User: The target is a TonB family protein from Erwinia aphidicola, with this sequence: MLCFVILLIFSSSSIAQTNTITYPPRAERLRITGYVEMTYDIDKSGKVDSLIITDSYPHGVFEAAVKKSAKNWVFEPDNPRRVTKQRVFFK

The starting binder is this nanobody: QVQLQESGGGLVQAGGSLRLSCTASGRTSSIDDMGWFRQAPGKEREFVATVDLEIGIIDYADSVKGRFTISRDNAKNTVYLQMNSLKPEDTAVYYCAAAEDVPGRSPEDVDYWGQGTQVTVSS

Expert: All structures and binding effects here are computed rather than measured, so they may be mistaken.

User: With each chain numbered sequentially, the first variant has I55->W in the binder's CDR2. What does it do?

Expert: I55 rests against target K71. With tryptophan, predicted affinity falls sharply, and the starting design remains the baseline. No reliable bound structure emerges, so the cause is uncertain, but the indole may be too bulky for this spot.

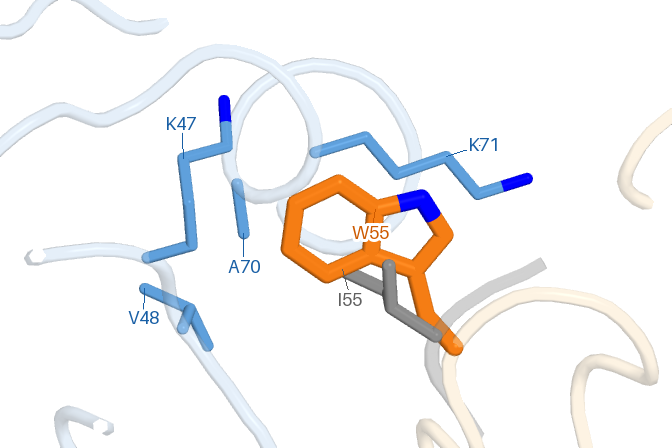
I55->W near target K47, V48, A70 and K71, with the old side chain gray, the new one orange and target residues blue. These views use one predicted model apiece and draw its polar contacts as dashes; the text follows the consensus of the predictions, so the two can differ.

User: What about I55->L together with I58->T?

Expert: While I55 touches target K71, binder I58 forms backbone hydrogen bonds with L51 and I53 on a target strand. The pair is predicted to be strongly deleterious and is dropped. The binder cannot be placed with confidence. Altered side-chain shapes might disturb the strand pairing, though neither substitution can be blamed alone.

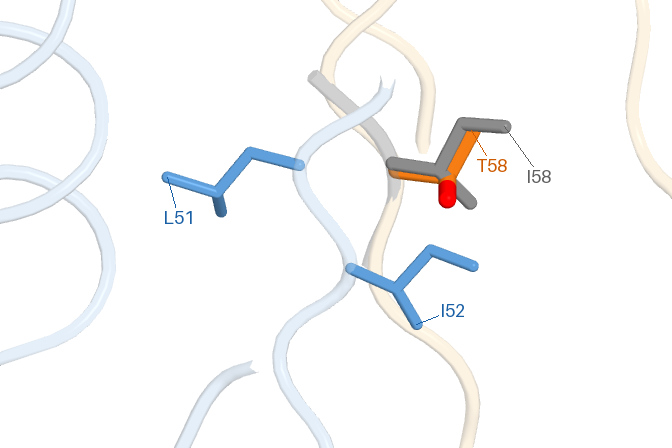
I58->T beside target L51 and I52.

User: How does D52->E in CDR2 fare?

Expert: D52 lies against target K71 and forms a salt bridge with it. Glutamate is expected to enhance affinity greatly, and this variant becomes the baseline. E52 keeps both interactions, and binder I58 gains contact with target I52. The extra methylene may let the carboxylate reach the lysine while CDR2 settles more comfortably along the strand.

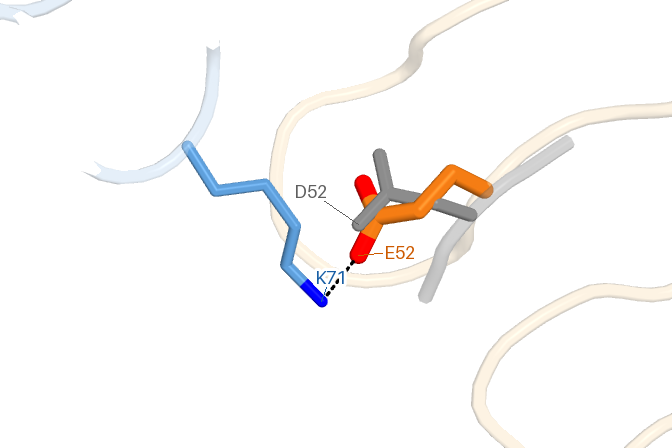
D52->E beside target K71.

User: And D32->E in CDR1 with D59->Y in CDR2?

Expert: D32 forms a salt bridge with target K71, while D59 touches target I53 and sits near the like charge of target E63. This variant badly underperforms in silico, so the baseline stands. Its binding mode is unresolved. The ring could crowd the interface or the longer acid could fit poorly, and these effects cannot be separated.

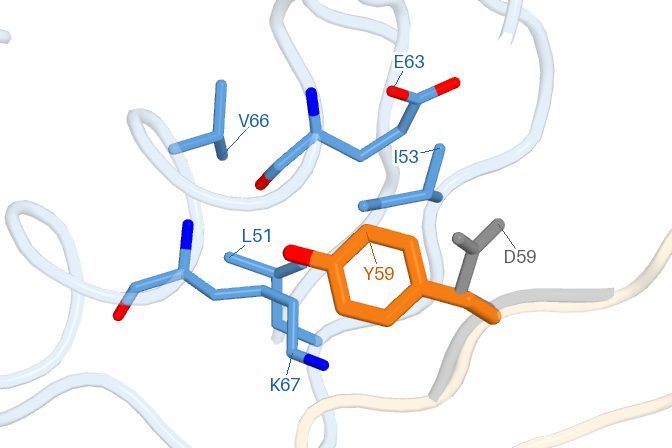
D59->Y laid onto the baseline pose, near target I53, E63 and K67.

User: What happens with D59->G alone?

Expert: This removes the side chain lying against target I53 and near E63. It is predicted to diminish binding severely and is not kept. No dependable complex is modelled. Lost packing or a floppier backbone may outweigh any relief of charge repulsion.

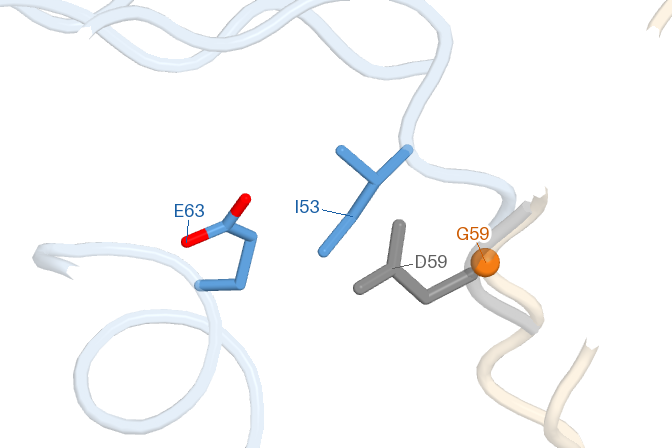
D59->G with target I53 and E63.

User: What does I57->D do in CDR2?

Expert: In the baseline, I57 nestles against L51 on the target strand and K67 on its helix. Predicted affinity drops steeply, and isoleucine stays. The variant has no convincing docked arrangement. Despite the nearby lysine, burying a carboxylate in place of a hydrophobic group is probably costly.

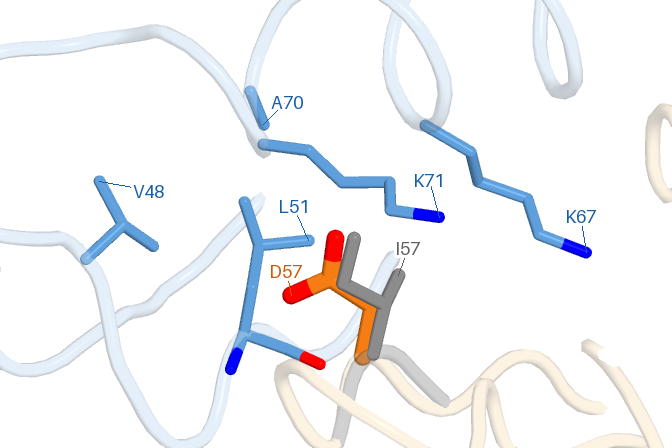
I57->D laid onto the baseline pose, among target L51, K67, A70 and K71.

User: In CDR3, what about P103->W?

Expert: The backbone of P103 hydrogen bonds to target K67. Tryptophan is predicted to be beneficial and joins E52 in the baseline. That bond persists, binder R105 gains packing against target H59, and binder D32 loses its salt bridge to target K71. The indole gains no clear contact itself, so the benefit may come from the loop adjusting once proline's constraint is gone.

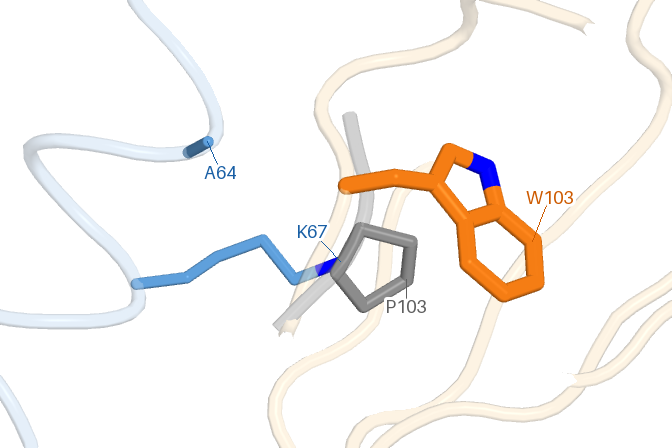
P103->W near target A64 and K67.

User: What if the charge is reversed with D59->K?

Expert: D59 still contacts target I53, close to target E63. Lysine is expected to reduce affinity greatly, leaving the baseline as it is. Although it could in principle pair with E63, no trustworthy complex appears. Together with the glycine and tyrosine variants, this suggests that aspartate's compact shape or its charge suits the wider surroundings, which include target K67.

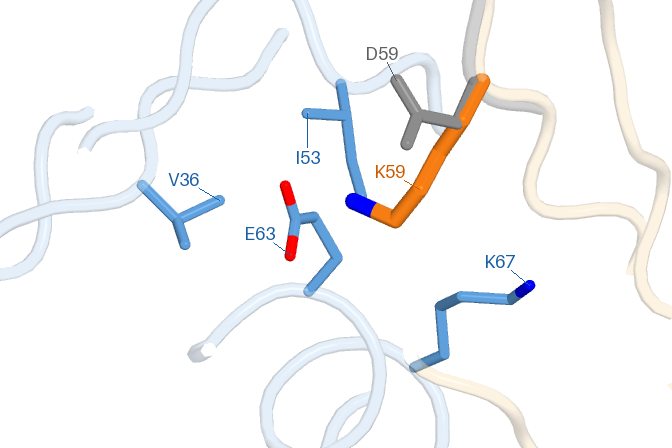
D59->K laid onto the baseline pose, near target V36, I53, E63 and K67.

User: How about I57->Y?

Expert: I57 sits against target L51 and K67. Tyrosine is predicted to be highly deleterious and is discarded. The binder's placement becomes uncertain. Tyrosine offers plenty of nonpolar surface, but its long, flat side chain may not fit where a compact, branched one does.

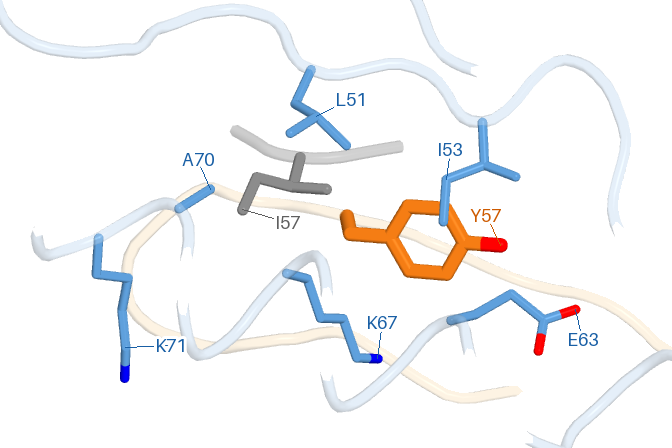
I57->Y among target L51, I53, K67 and A70.

User: What is the effect of V102->G in CDR3?

Expert: V102 covers A64, K67 and K68 on the target helix. Predicted affinity falls a long way, so valine is retained. G102 makes a backbone hydrogen bond to target K67, but binder W103 loses its own, and binder R105 stops packing against target E63. Valine likely both supplies nonpolar contact and holds the loop in register.

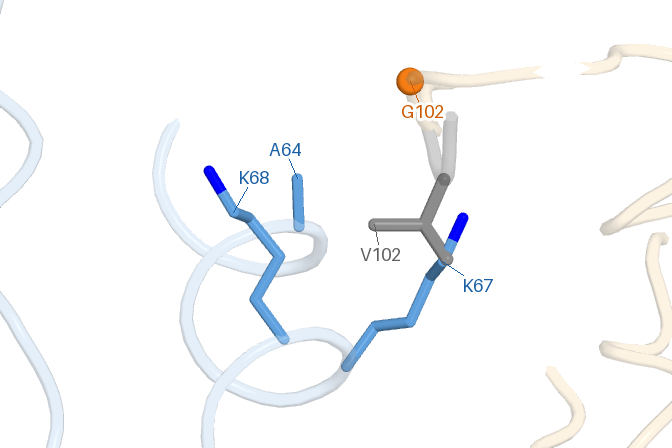
V102->G against target A64, K67 and K68.

User: And G104->Q in the same loop?

Expert: G104 only grazes target E63 and A64. The substitution is predicted to be neutral and is not carried forward. Yet Q104 hydrogen bonds to the target backbone from G60 through A64 and lies against G60, V61 and A64. These contacts do not explain the result, though the cost of desolvating and ordering glutamine might cancel their value.

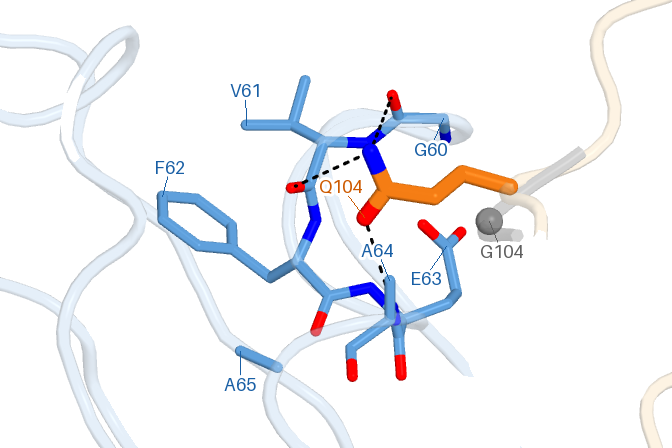
G104->Q beside target G60 through A65.

User: What does E54->Q do in CDR2?

Expert: E54 touches target K71 and pairs with its charge. Predicted affinity is essentially unchanged, and the baseline keeps glutamate. Q54 retains the packing without the salt bridge, while binder D32 regains its bridge to K71. The acids around this lysine may be able to stand in for one another.

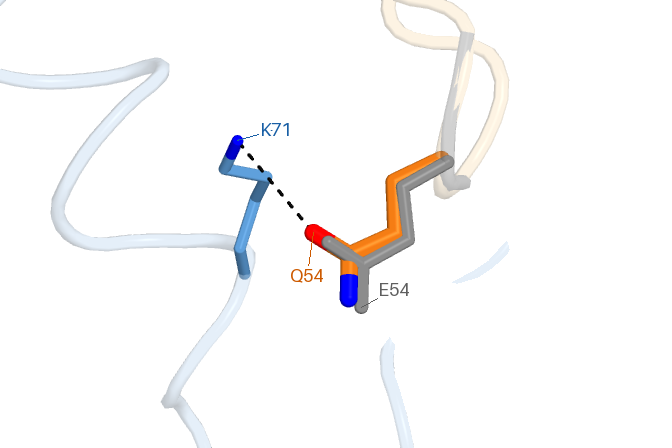
E54->Q beside target K71.

User: What about G104->P combined with R105->K?

Expert: G104 has only glancing contact with target E63 and A64. R105 lies against target H59 and E63, hydrogen bonding to the first and forming a salt bridge with the second. The pair is predicted to diminish binding drastically and is set aside. No clear binding geometry results. Proline might distort the loop, or lysine might miss arginine's broader hydrogen bonding.

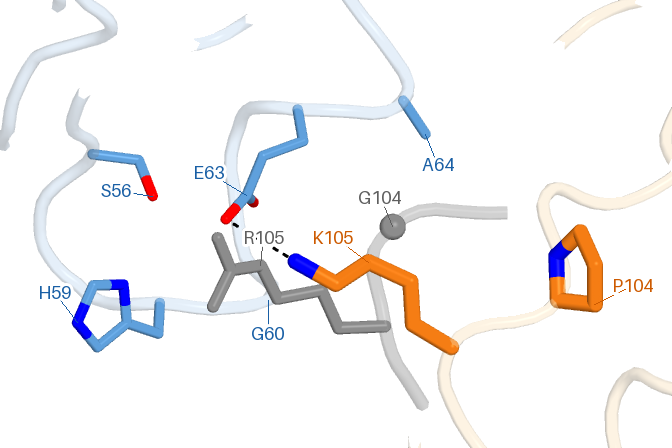
G104->P and R105->K near target H59, G60, E63 and A64.

User: How does I57->Q compare with the baseline?

Expert: It replaces the hydrophobic contact with target L51 and K67. The variant underperforms heavily in silico and is not adopted. Its position on the target is unreliable. Since charged, aromatic and neutral polar replacements all fare poorly, this site seems to need both the shape and the nonpolar character of isoleucine.

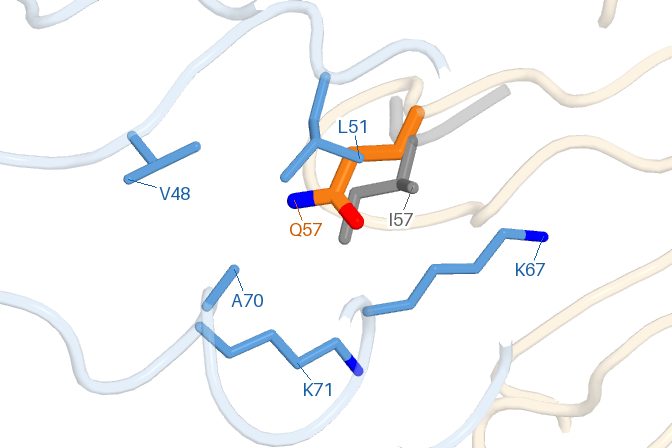
I57->Q among target V48, L51, K67 and A70.

User: What happens with G56->M in CDR2 plus S106->R in CDR3?

Expert: G56 just brushes target L51, and S106 has no consistent partner. Together the substitutions are predicted to boost binding, and both enter the baseline. M56 pairs its backbone with target L51, binder I55 does likewise with target S50, and R106 rests on target G60, while binder V102 loses contact with target A64. Replacing glycine may favor longer strand pairing, but either substitution could supply the gain.

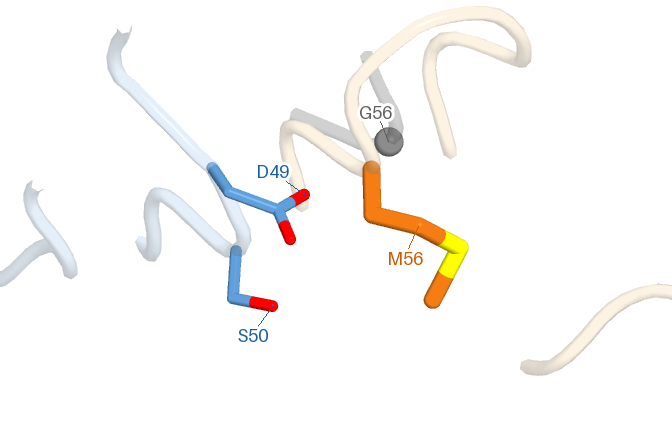
G56->M beside target D49 and S50.

User: With R106 next door, what does R105->G do?

Expert: R105 still packs against target H59 and E63, with its hydrogen bond and salt bridge intact. Removing it is expected to reduce affinity sharply, so it stays. G105 has no lasting contact, R106 leaves target G60, and binder D62 comes near the like charge of target D55, although binder V102 again touches target A64. R105 appears to be an anchor that its neighbor cannot replace.

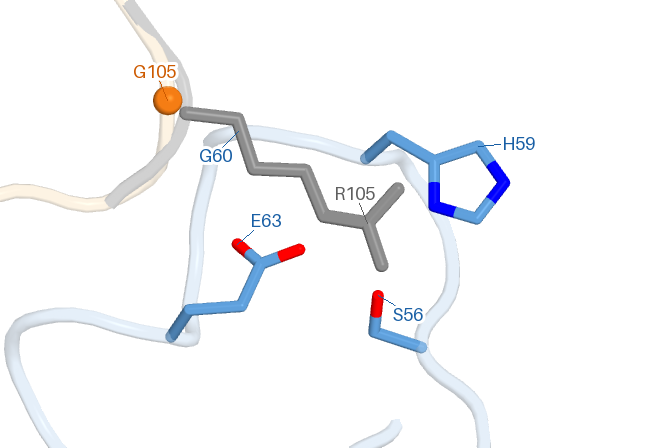
R105->G near target S56, H59, G60 and E63.

User: And T50->S with M56->L, both in CDR2?

Expert: Binder T50 scarcely reaches target K67, and M56 pairs its backbone with target L51. Predicted affinity holds about level, and the baseline is unchanged. The new serine remains marginal, while L56 keeps the backbone bond and adds contact with target S50. Position 56 plausibly works mainly through its backbone, which either side chain supports.

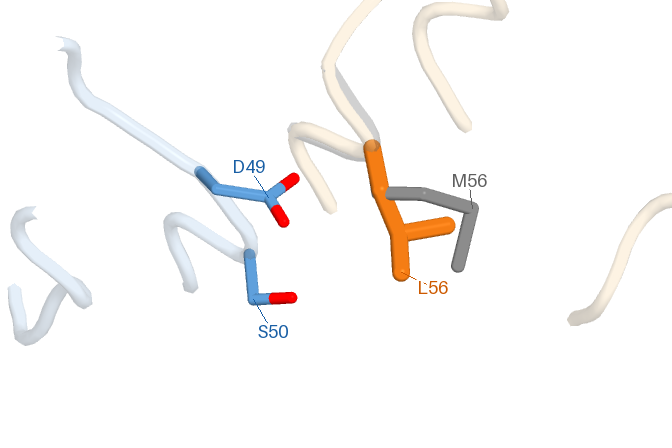
M56->L beside target D49 and S50.

User: Which design comes out best overall?

Expert: It carries D52->E, G56->M, P103->W and S106->R, far outperforms the start in silico, and has a confidently modelled interface. Its sequence is: QVQLQESGGGLVQAGGSLRLSCTASGRTSSIDDMGWFRQAPGKEREFVATVELEIMIIDYADSVKGRFTISRDNAKNTVYLQMNSLKPEDTAVYYCAAAEDVWGRRPEDVDYWGQGTQVTVSS

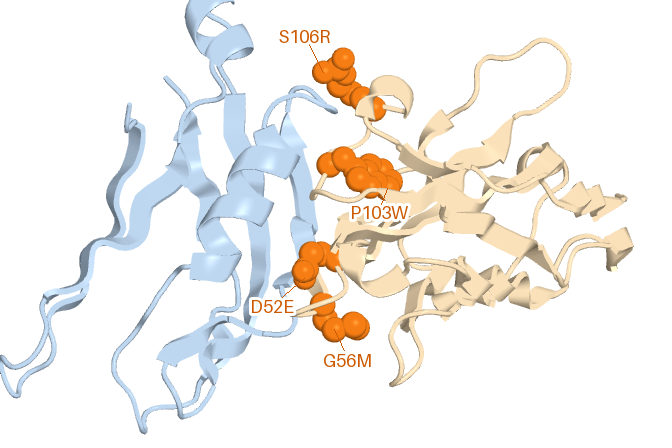
The final complex, with the target pale blue, the binder pale orange and the side chains that differ from the start as orange spheres.

User: What does this target want from a binder?

Expert: The predictions favor a CDR2 whose backbone, at I55, M56 and I58, pairs with target S50, L51 and I53. They favor isoleucine at binder 57 against target L51 and K67, and at 55 against target V48 and K71. Methionine or leucine appears to suit 56.

The lysines of the target helix are best met by acids: binder D33 for K67, D101 for K68, and E52 and E54 for K71. Glutamate is much preferred to aspartate at 52, whereas the charge at 54 seems dispensable. In CDR3, the predictions favor V102 against the helix, tryptophan over proline at 103, and R105 engaging target H59 and E63. R106 is supported only in combination with M56.

They disfavor bulky aromatics at binder 55 and 57, polar residues at 57, and glycine at 102 or 105. They also argue against replacing binder D59 merely because it lies near another acid, or expecting extra hydrogen bonds, like those of Q104, to raise affinity by themselves.